User: I have a nanobody design against the MDN2-binding protein C-terminal domain-containing protein from Euteleostomi.

Target: MLREVVCKTLHRHGIQEDHPCFTACSQRLFDISKFFLKDLKTSRGLYDEMKKAATNNVKQVIQWELDKQKK

Starting nanobody: QVQLQESGGGLVQPGGSLRLSCAASGFISEGDRDYWVRQAPEKGLEWVSTIQYDNEHKYYADSVKGRFTVSRDNAKNTLYLQMNSLKPEDAAQYYCAKERPKAGGGIKFYRGQGTQVTVSS

Here is the predicted structure of the unmutated complex.
Amino acid sequence: MLREVVCKTLHRHGIQEDHPCFTACSQRLFDISKFFLKDLKTSRGLYDEMKKAATNNVKQVIQWELDKQKK
Amino acid sequence: QVQLQESGGGLVQPGGSLRLSCAASGFISEGDRDYWVRQAPEKGLEWVSTIQYDNEHKYYADSVKGRFTVSRDNAKNTLYLQMNSLKPEDAAQYYCAKERPKAGGGIKFYRGQGTQVTVSS
Repeated sequence: MLREVVCKTLHRHGIQEDHPCFTACSQRLFDISKFFLKDLKTSRGLYDEMKKAATNNVKQVIQWELDKQKK
Repeated sequence: QVQLQESGGGLVQPGGSLRLSCAASGFISEGDRDYWVRQAPEKGLEWVSTIQYDNEHKYYADSVKGRFTVSRDNAKNTLYLQMNSLKPEDAAQYYCAKERPKAGGGIKFYRGQGTQVTVSS
């Protein structure tokens, strides 16, 4: 479920599976989203929390990976 | 192991300022990314800011842009968060976090115990 949310979030921001950064962005966004989900006190609304975690972090993840490829 | 200790929290009036510090000890890597996150009562963990080791690539949540500034002193292995124009909605337990690569792939996060920021009249 979280991997699907990550993939859809990247798609909404222009990072498709054929993009050079997709694999790196996908892995990093998955790991950082897991970090924000670790402290959930209930499972109520888990899917919405997954979307929030991925959406709140996707722009910085993409920027980080693009910056690494310029070097 | 990495150990993180936050400090600098306290009680401040709306519009006031605080500077948080996060001292890191143990194994430190120049490739690490550092985070500030916060948690208000009855809410989930919220991302606040991210900085890379180069002290150049800095990122902020929309709710804090223009008011908060992240920085780091690499000689002291210390992360800072300057918080200005504080609002009641900023009241939370603030944590620093550090990401580390795991053997076998992926990333592990370390987090301190937090420091409390209270904003009230």

How does it sit on the target?

Model: It lies across a helical surface. With each chain numbered sequentially, without an antibody scheme, binder V37, L45, W47, A97 and F109 cover a hydrophobic patch formed by target I32, F35 and F36. Binder R33, Y35, T50 and Y59 gather around target W64, while binder E99 and R111 form salt bridges with target R28 and D39, respectively. All structures and binding outcomes here are computed predictions, not measurements.

User: Call the best design so far the template. What does E to Y at position 99 of the nanobody do?

Model: Predicted affinity decreases. This CDR3 glutamate pairs with target R28, and tyrosine cannot supply its charge. The variant cannot be placed reliably, so blaming the lost salt bridge is an inference.

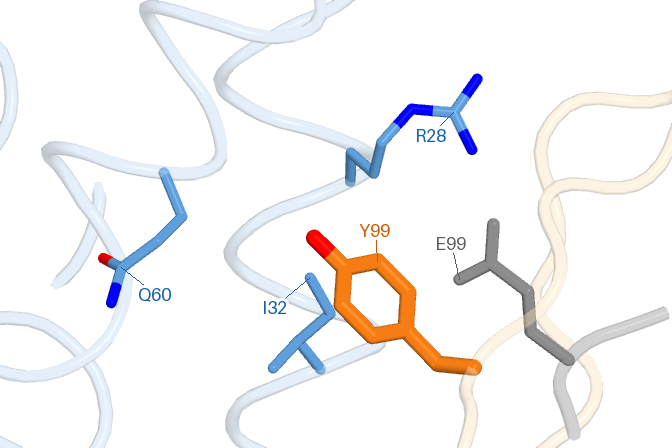
E to Y at position 99, with the old side chain gray, the new one orange, and target R28, I32 and Q60 blue. Only one of the repeated predictions is pictured each time, with dashes for its possible hydrogen bonds; some don't hold up in repeat predictions, and the text doesn't count them.

User: What about R to L at position 33 with I to T at position 107?

Model: The pair is predicted to strengthen binding, and both enter the template. In CDR1, leucine keeps the contact with target W64 and rests against target R28, where arginine brought two positive charges together. In CDR3, threonine gives up isoleucine's packing but adds a hydrogen bond to target D31 alongside the backbone one. Either substitution could account for the gain.

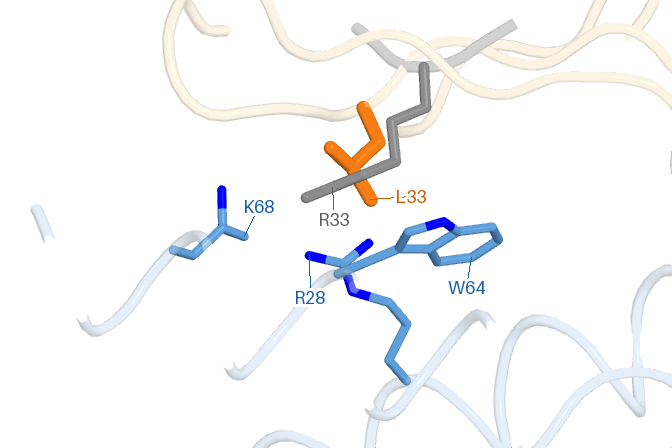
R to L at position 33, with target R28, W64 and K68.

User: And Q to E at position 52?

Model: Predicted binding is weaker. The CDR2 glutamine only grazes target W64, D67 and K68, and glutamate holds no lasting contact. Binder L33 and Y35 also lose target R28. A negative charge near target D67 may be unwelcome.

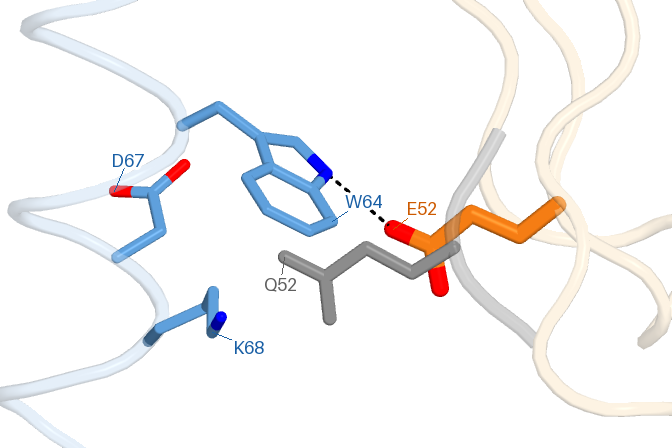
Q to E at position 52, with target W64, D67 and K68.

User: How does Y to K at position 59 fare?

Model: It is expected to reduce affinity sharply. This CDR2 tyrosine lies against target Q63, W64 and D67 and hydrogen-bonds to the aspartate. Lysine might seem a good partner for that acid, but no dependable binding arrangement emerges, suggesting that charge cannot replace the ring.

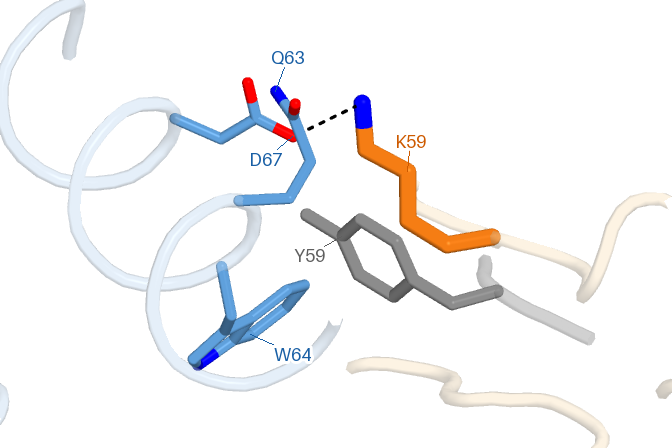
Y to K at position 59, with target Q63, W64 and D67.

User: What happens with H to Y at position 57?

Model: Predicted affinity increases, and the variant becomes the template. Both rings contact target D67, so the differences lie elsewhere in CDR2. Binder Q52 gains a hydrogen bond to the backbone of target W64 and touches target K68, while binder D54 settles against target K71. The larger ring may seat the loop better.

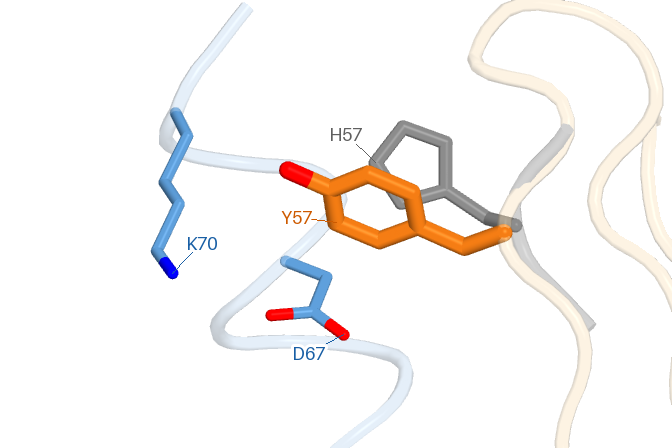
H to Y at position 57, with target D67 and K70.

User: What about T to K at position 107?

Model: This is predicted to weaken binding. The backbone hydrogen bond to target D31 survives, but the side-chain one goes, and lysine's charge lands near target R28, probably causing repulsion. Binder D54 also loses its salt bridge with target K71.

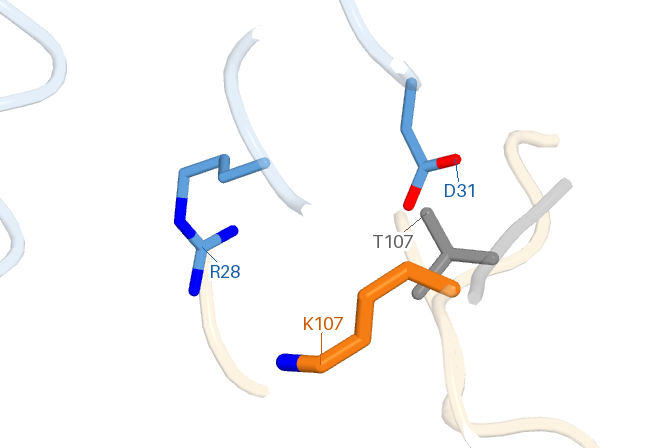
T to K at position 107, with target R28 and D31.

User: Suppose T to L at position 50 comes with F to Y at position 109?

Model: Predicted binding is far weaker. In the template, T50 of CDR2 touches target W64, and F109 of CDR3 nestles against target D31, I32 and F35. The variant's placement is uncertain. Leucine's bulk or a hydroxyl in the hydrophobic patch could be responsible, but their effects cannot be separated.

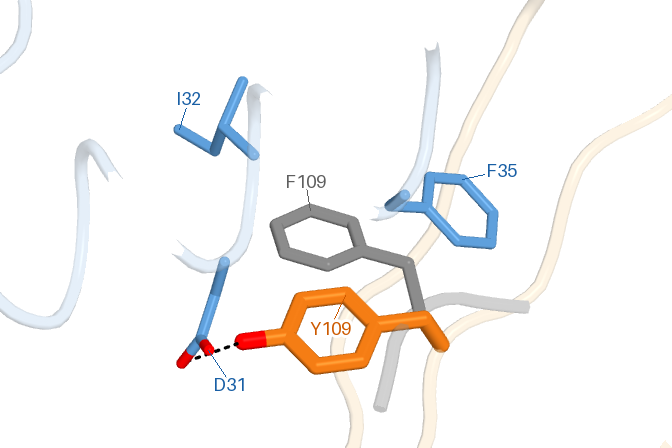
F to Y at position 109, with target D31, I32 and F35.

User: And F to V at position 109 alone?

Model: Predicted affinity decreases greatly. Valine still reaches target F35 but loses target D31 and I32, and the hydrogen bond from binder Y35 to target R28 disappears. The short side chain seems unable to span the surface that phenylalanine covers.

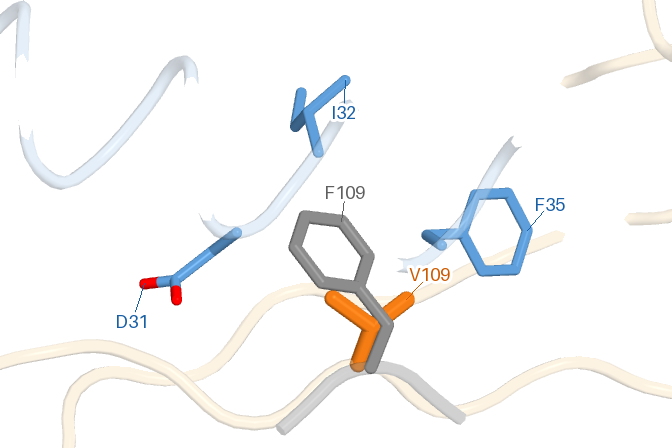
F to V at position 109, with target D31, I32 and F35.

User: What does Y to A at position 59 do?

Model: It is predicted to be strongly deleterious. Alanine keeps none of tyrosine's contacts with target Q63, W64 and D67, and the nanobody shifts. New contacts appear, including a hydrogen bond from binder T50 to target Q60, but binder Y35 loses target R28 and W64. Together with the lysine variant, this suggests that binder Y59 anchors the interface.

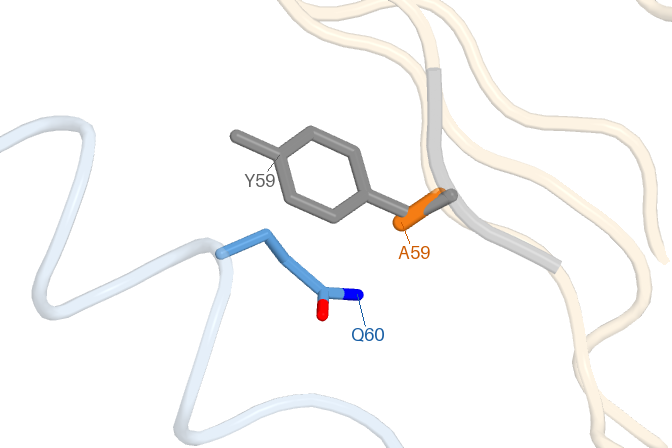
Y to A at position 59, with the old binder overlaid on the new pose and target Q60 drawn.

User: How does Q to E at position 52 behave now that the template has Y57?

Model: It is predicted to weaken binding greatly. Here glutamine hydrogen-bonds to the backbone of target W64 and contacts target K68, whereas glutamate merely brushes the tryptophan. Glutamate lacks the amide's hydrogen-bond donor, which may matter more in this template.

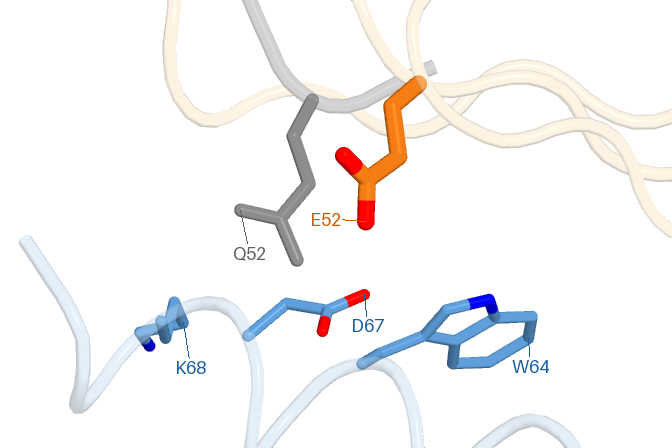
Q to E at position 52, with target W64, D67 and K68.

User: And D to Q at position 54?

Model: The substitution is predicted to be neutral, and the template keeps aspartate. This CDR2 residue loses its salt bridge with target K71, and glutamine finds no stable partner. That pairing, at the end of the target chain, apparently contributes little.

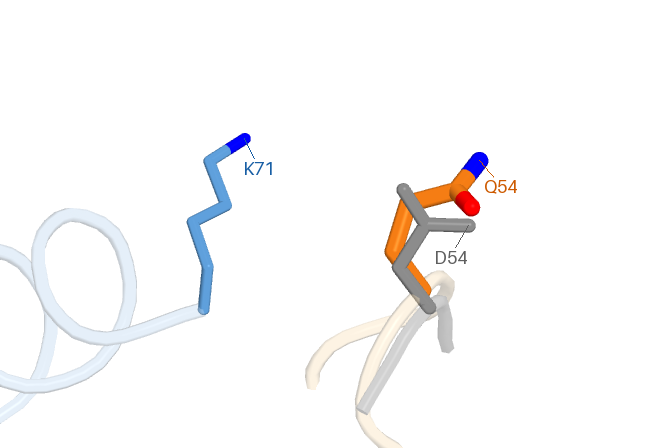
D to Q at position 54, with target K71.

User: What about T to Y at position 107?

Model: It is expected to enhance affinity and is carried forward. Threonine's side-chain hydrogen bond to target D31 goes, but the backbone one stays. Tyrosine lies against target R28 and D31 and hydrogen-bonds to the arginine. An uncharged ring with a polar tip plausibly suits this charged surface.

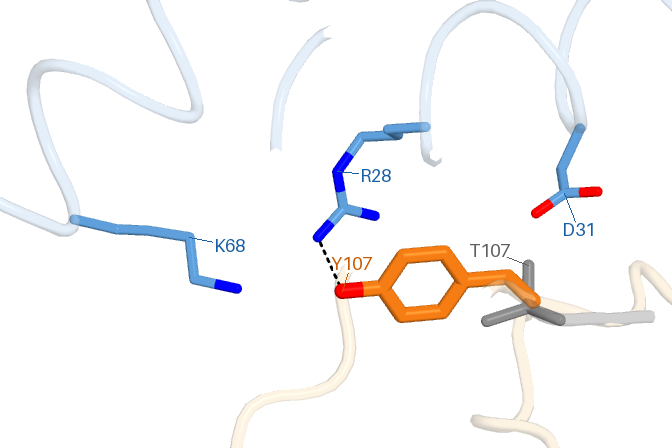
T to Y at position 107, with target R28, D31 and K68.

User: How about L to K at position 33 with E to D at position 99?

Model: Predicted affinity decreases steeply. Lysine still touches target W64 but replaces leucine's packing against target R28 with a nearby like charge. Aspartate preserves the salt bridge to that arginine. Repulsion from lysine is a likely cause, though the shorter acid may also contribute.

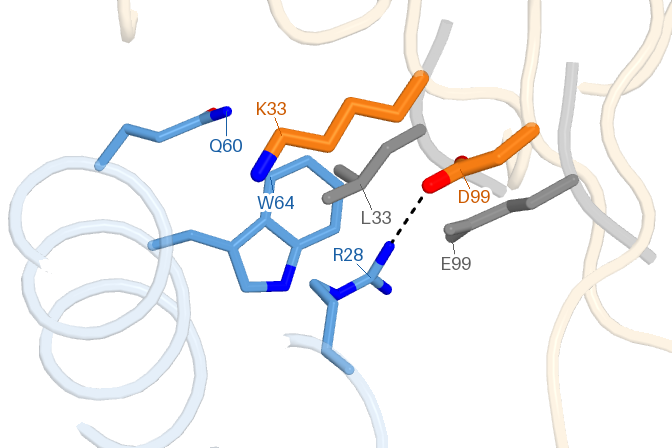
L to K at position 33 and E to D at position 99, with target R28, Q60 and W64.

User: What does Q to S at position 52 do?

Model: Predicted binding is stronger, so serine joins the template. Glutamine by now only skims target K68, while serine sits against target W64. Binder D32 gains contact with that tryptophan and a salt bridge with target K68, although binder Y35, W47 and T50 lose the tryptophan. The smaller side chain may leave room for this rearrangement.

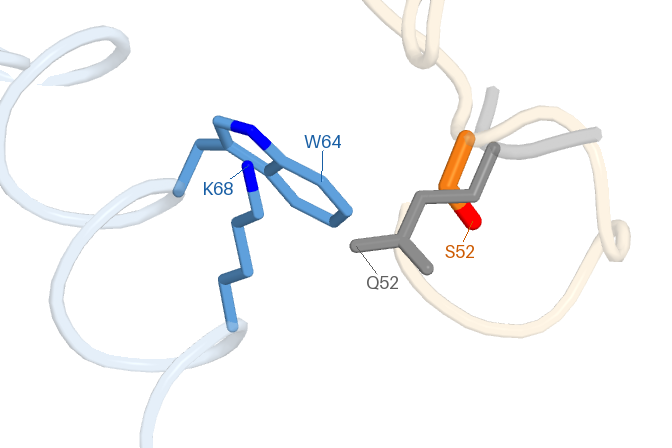
Q to S at position 52, with target W64 and K68.

User: And T to V at position 50 with A to V at position 97?

Model: Together they are expected to reduce affinity. Binder V50 touches target Q60 but cannot make threonine's hydrogen bond to it. In CDR3, V97 contacts target F35 as alanine does. The missing hydroxyl or crowding at position 97 could explain the result.

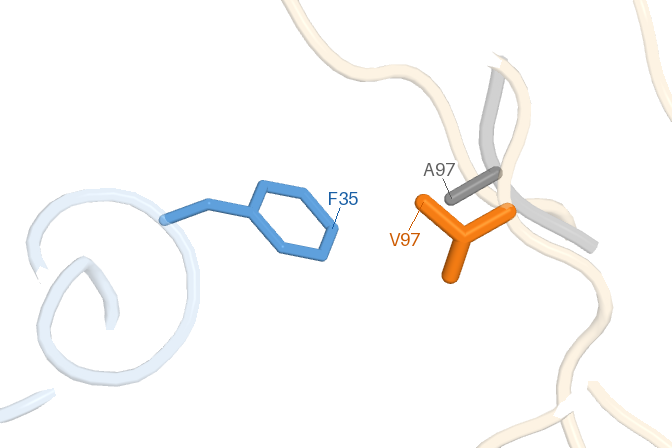
A to V at position 97, with target F35.

User: What about L to A at position 33?

Model: It is predicted to be deleterious. Alanine keeps target W64 but no longer reaches target R28. This suggests that leucine offers useful packing beyond simply being uncharged.

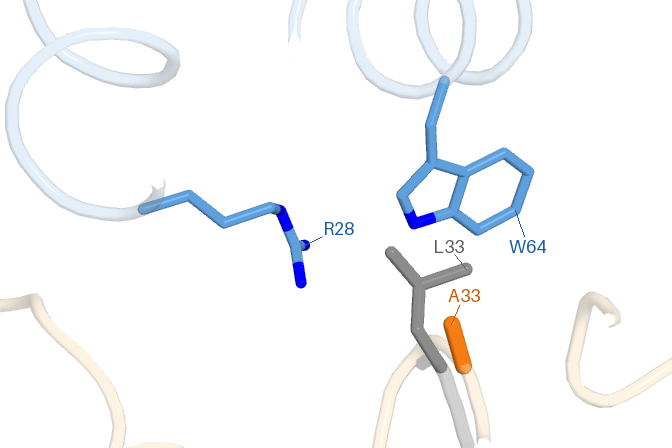
L to A at position 33, with target R28 and W64.

User: Which design comes out best overall?

Model: It is the template carrying R to L at position 33, Q to S at position 52, H to Y at position 57 and I to Y at position 107, reached by way of threonine. Its predicted binding is far stronger than the starting design's, and its interface is modelled with confidence.

Final nanobody: QVQLQESGGGLVQPGGSLRLSCAASGFISEGDLDYWVRQAPEKGLEWVSTISYDNEYKYYADSVKGRFTVSRDNAKNTLYLQMNSLKPEDAAQYYCAKERPKAGGGYKFYRGQGTQVTVSS

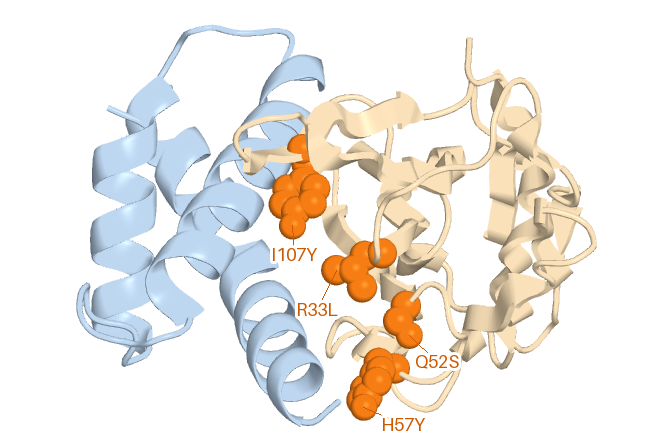
The whole final complex, with the target pale blue, the binder pale orange and side chains that differ from the start as orange spheres.

User: So what does this target want from a binder?

Model: The predictions favor two aromatic anchors: binder Y59 against target Q63, W64 and D67, and binder F109 against target D31, I32 and F35. Framework residues V37, L45 and W47 cover target F36, though no variant tests them.

Around target R28, they favor an acid at binder position 99, a nonpolar side chain with leucine's reach at 33, and tyrosine at 107. Along the target's W64 helix, they favor a small serine at binder position 52 and tyrosine at 57. Threonine at 50 hydrogen-bonds to target Q60, but its value is never isolated, and the salt bridge from 54 appears dispensable.

They disfavor positive charge near target R28, glutamate at binder position 52, and trimming the side chains at binder positions 33, 59 or 109.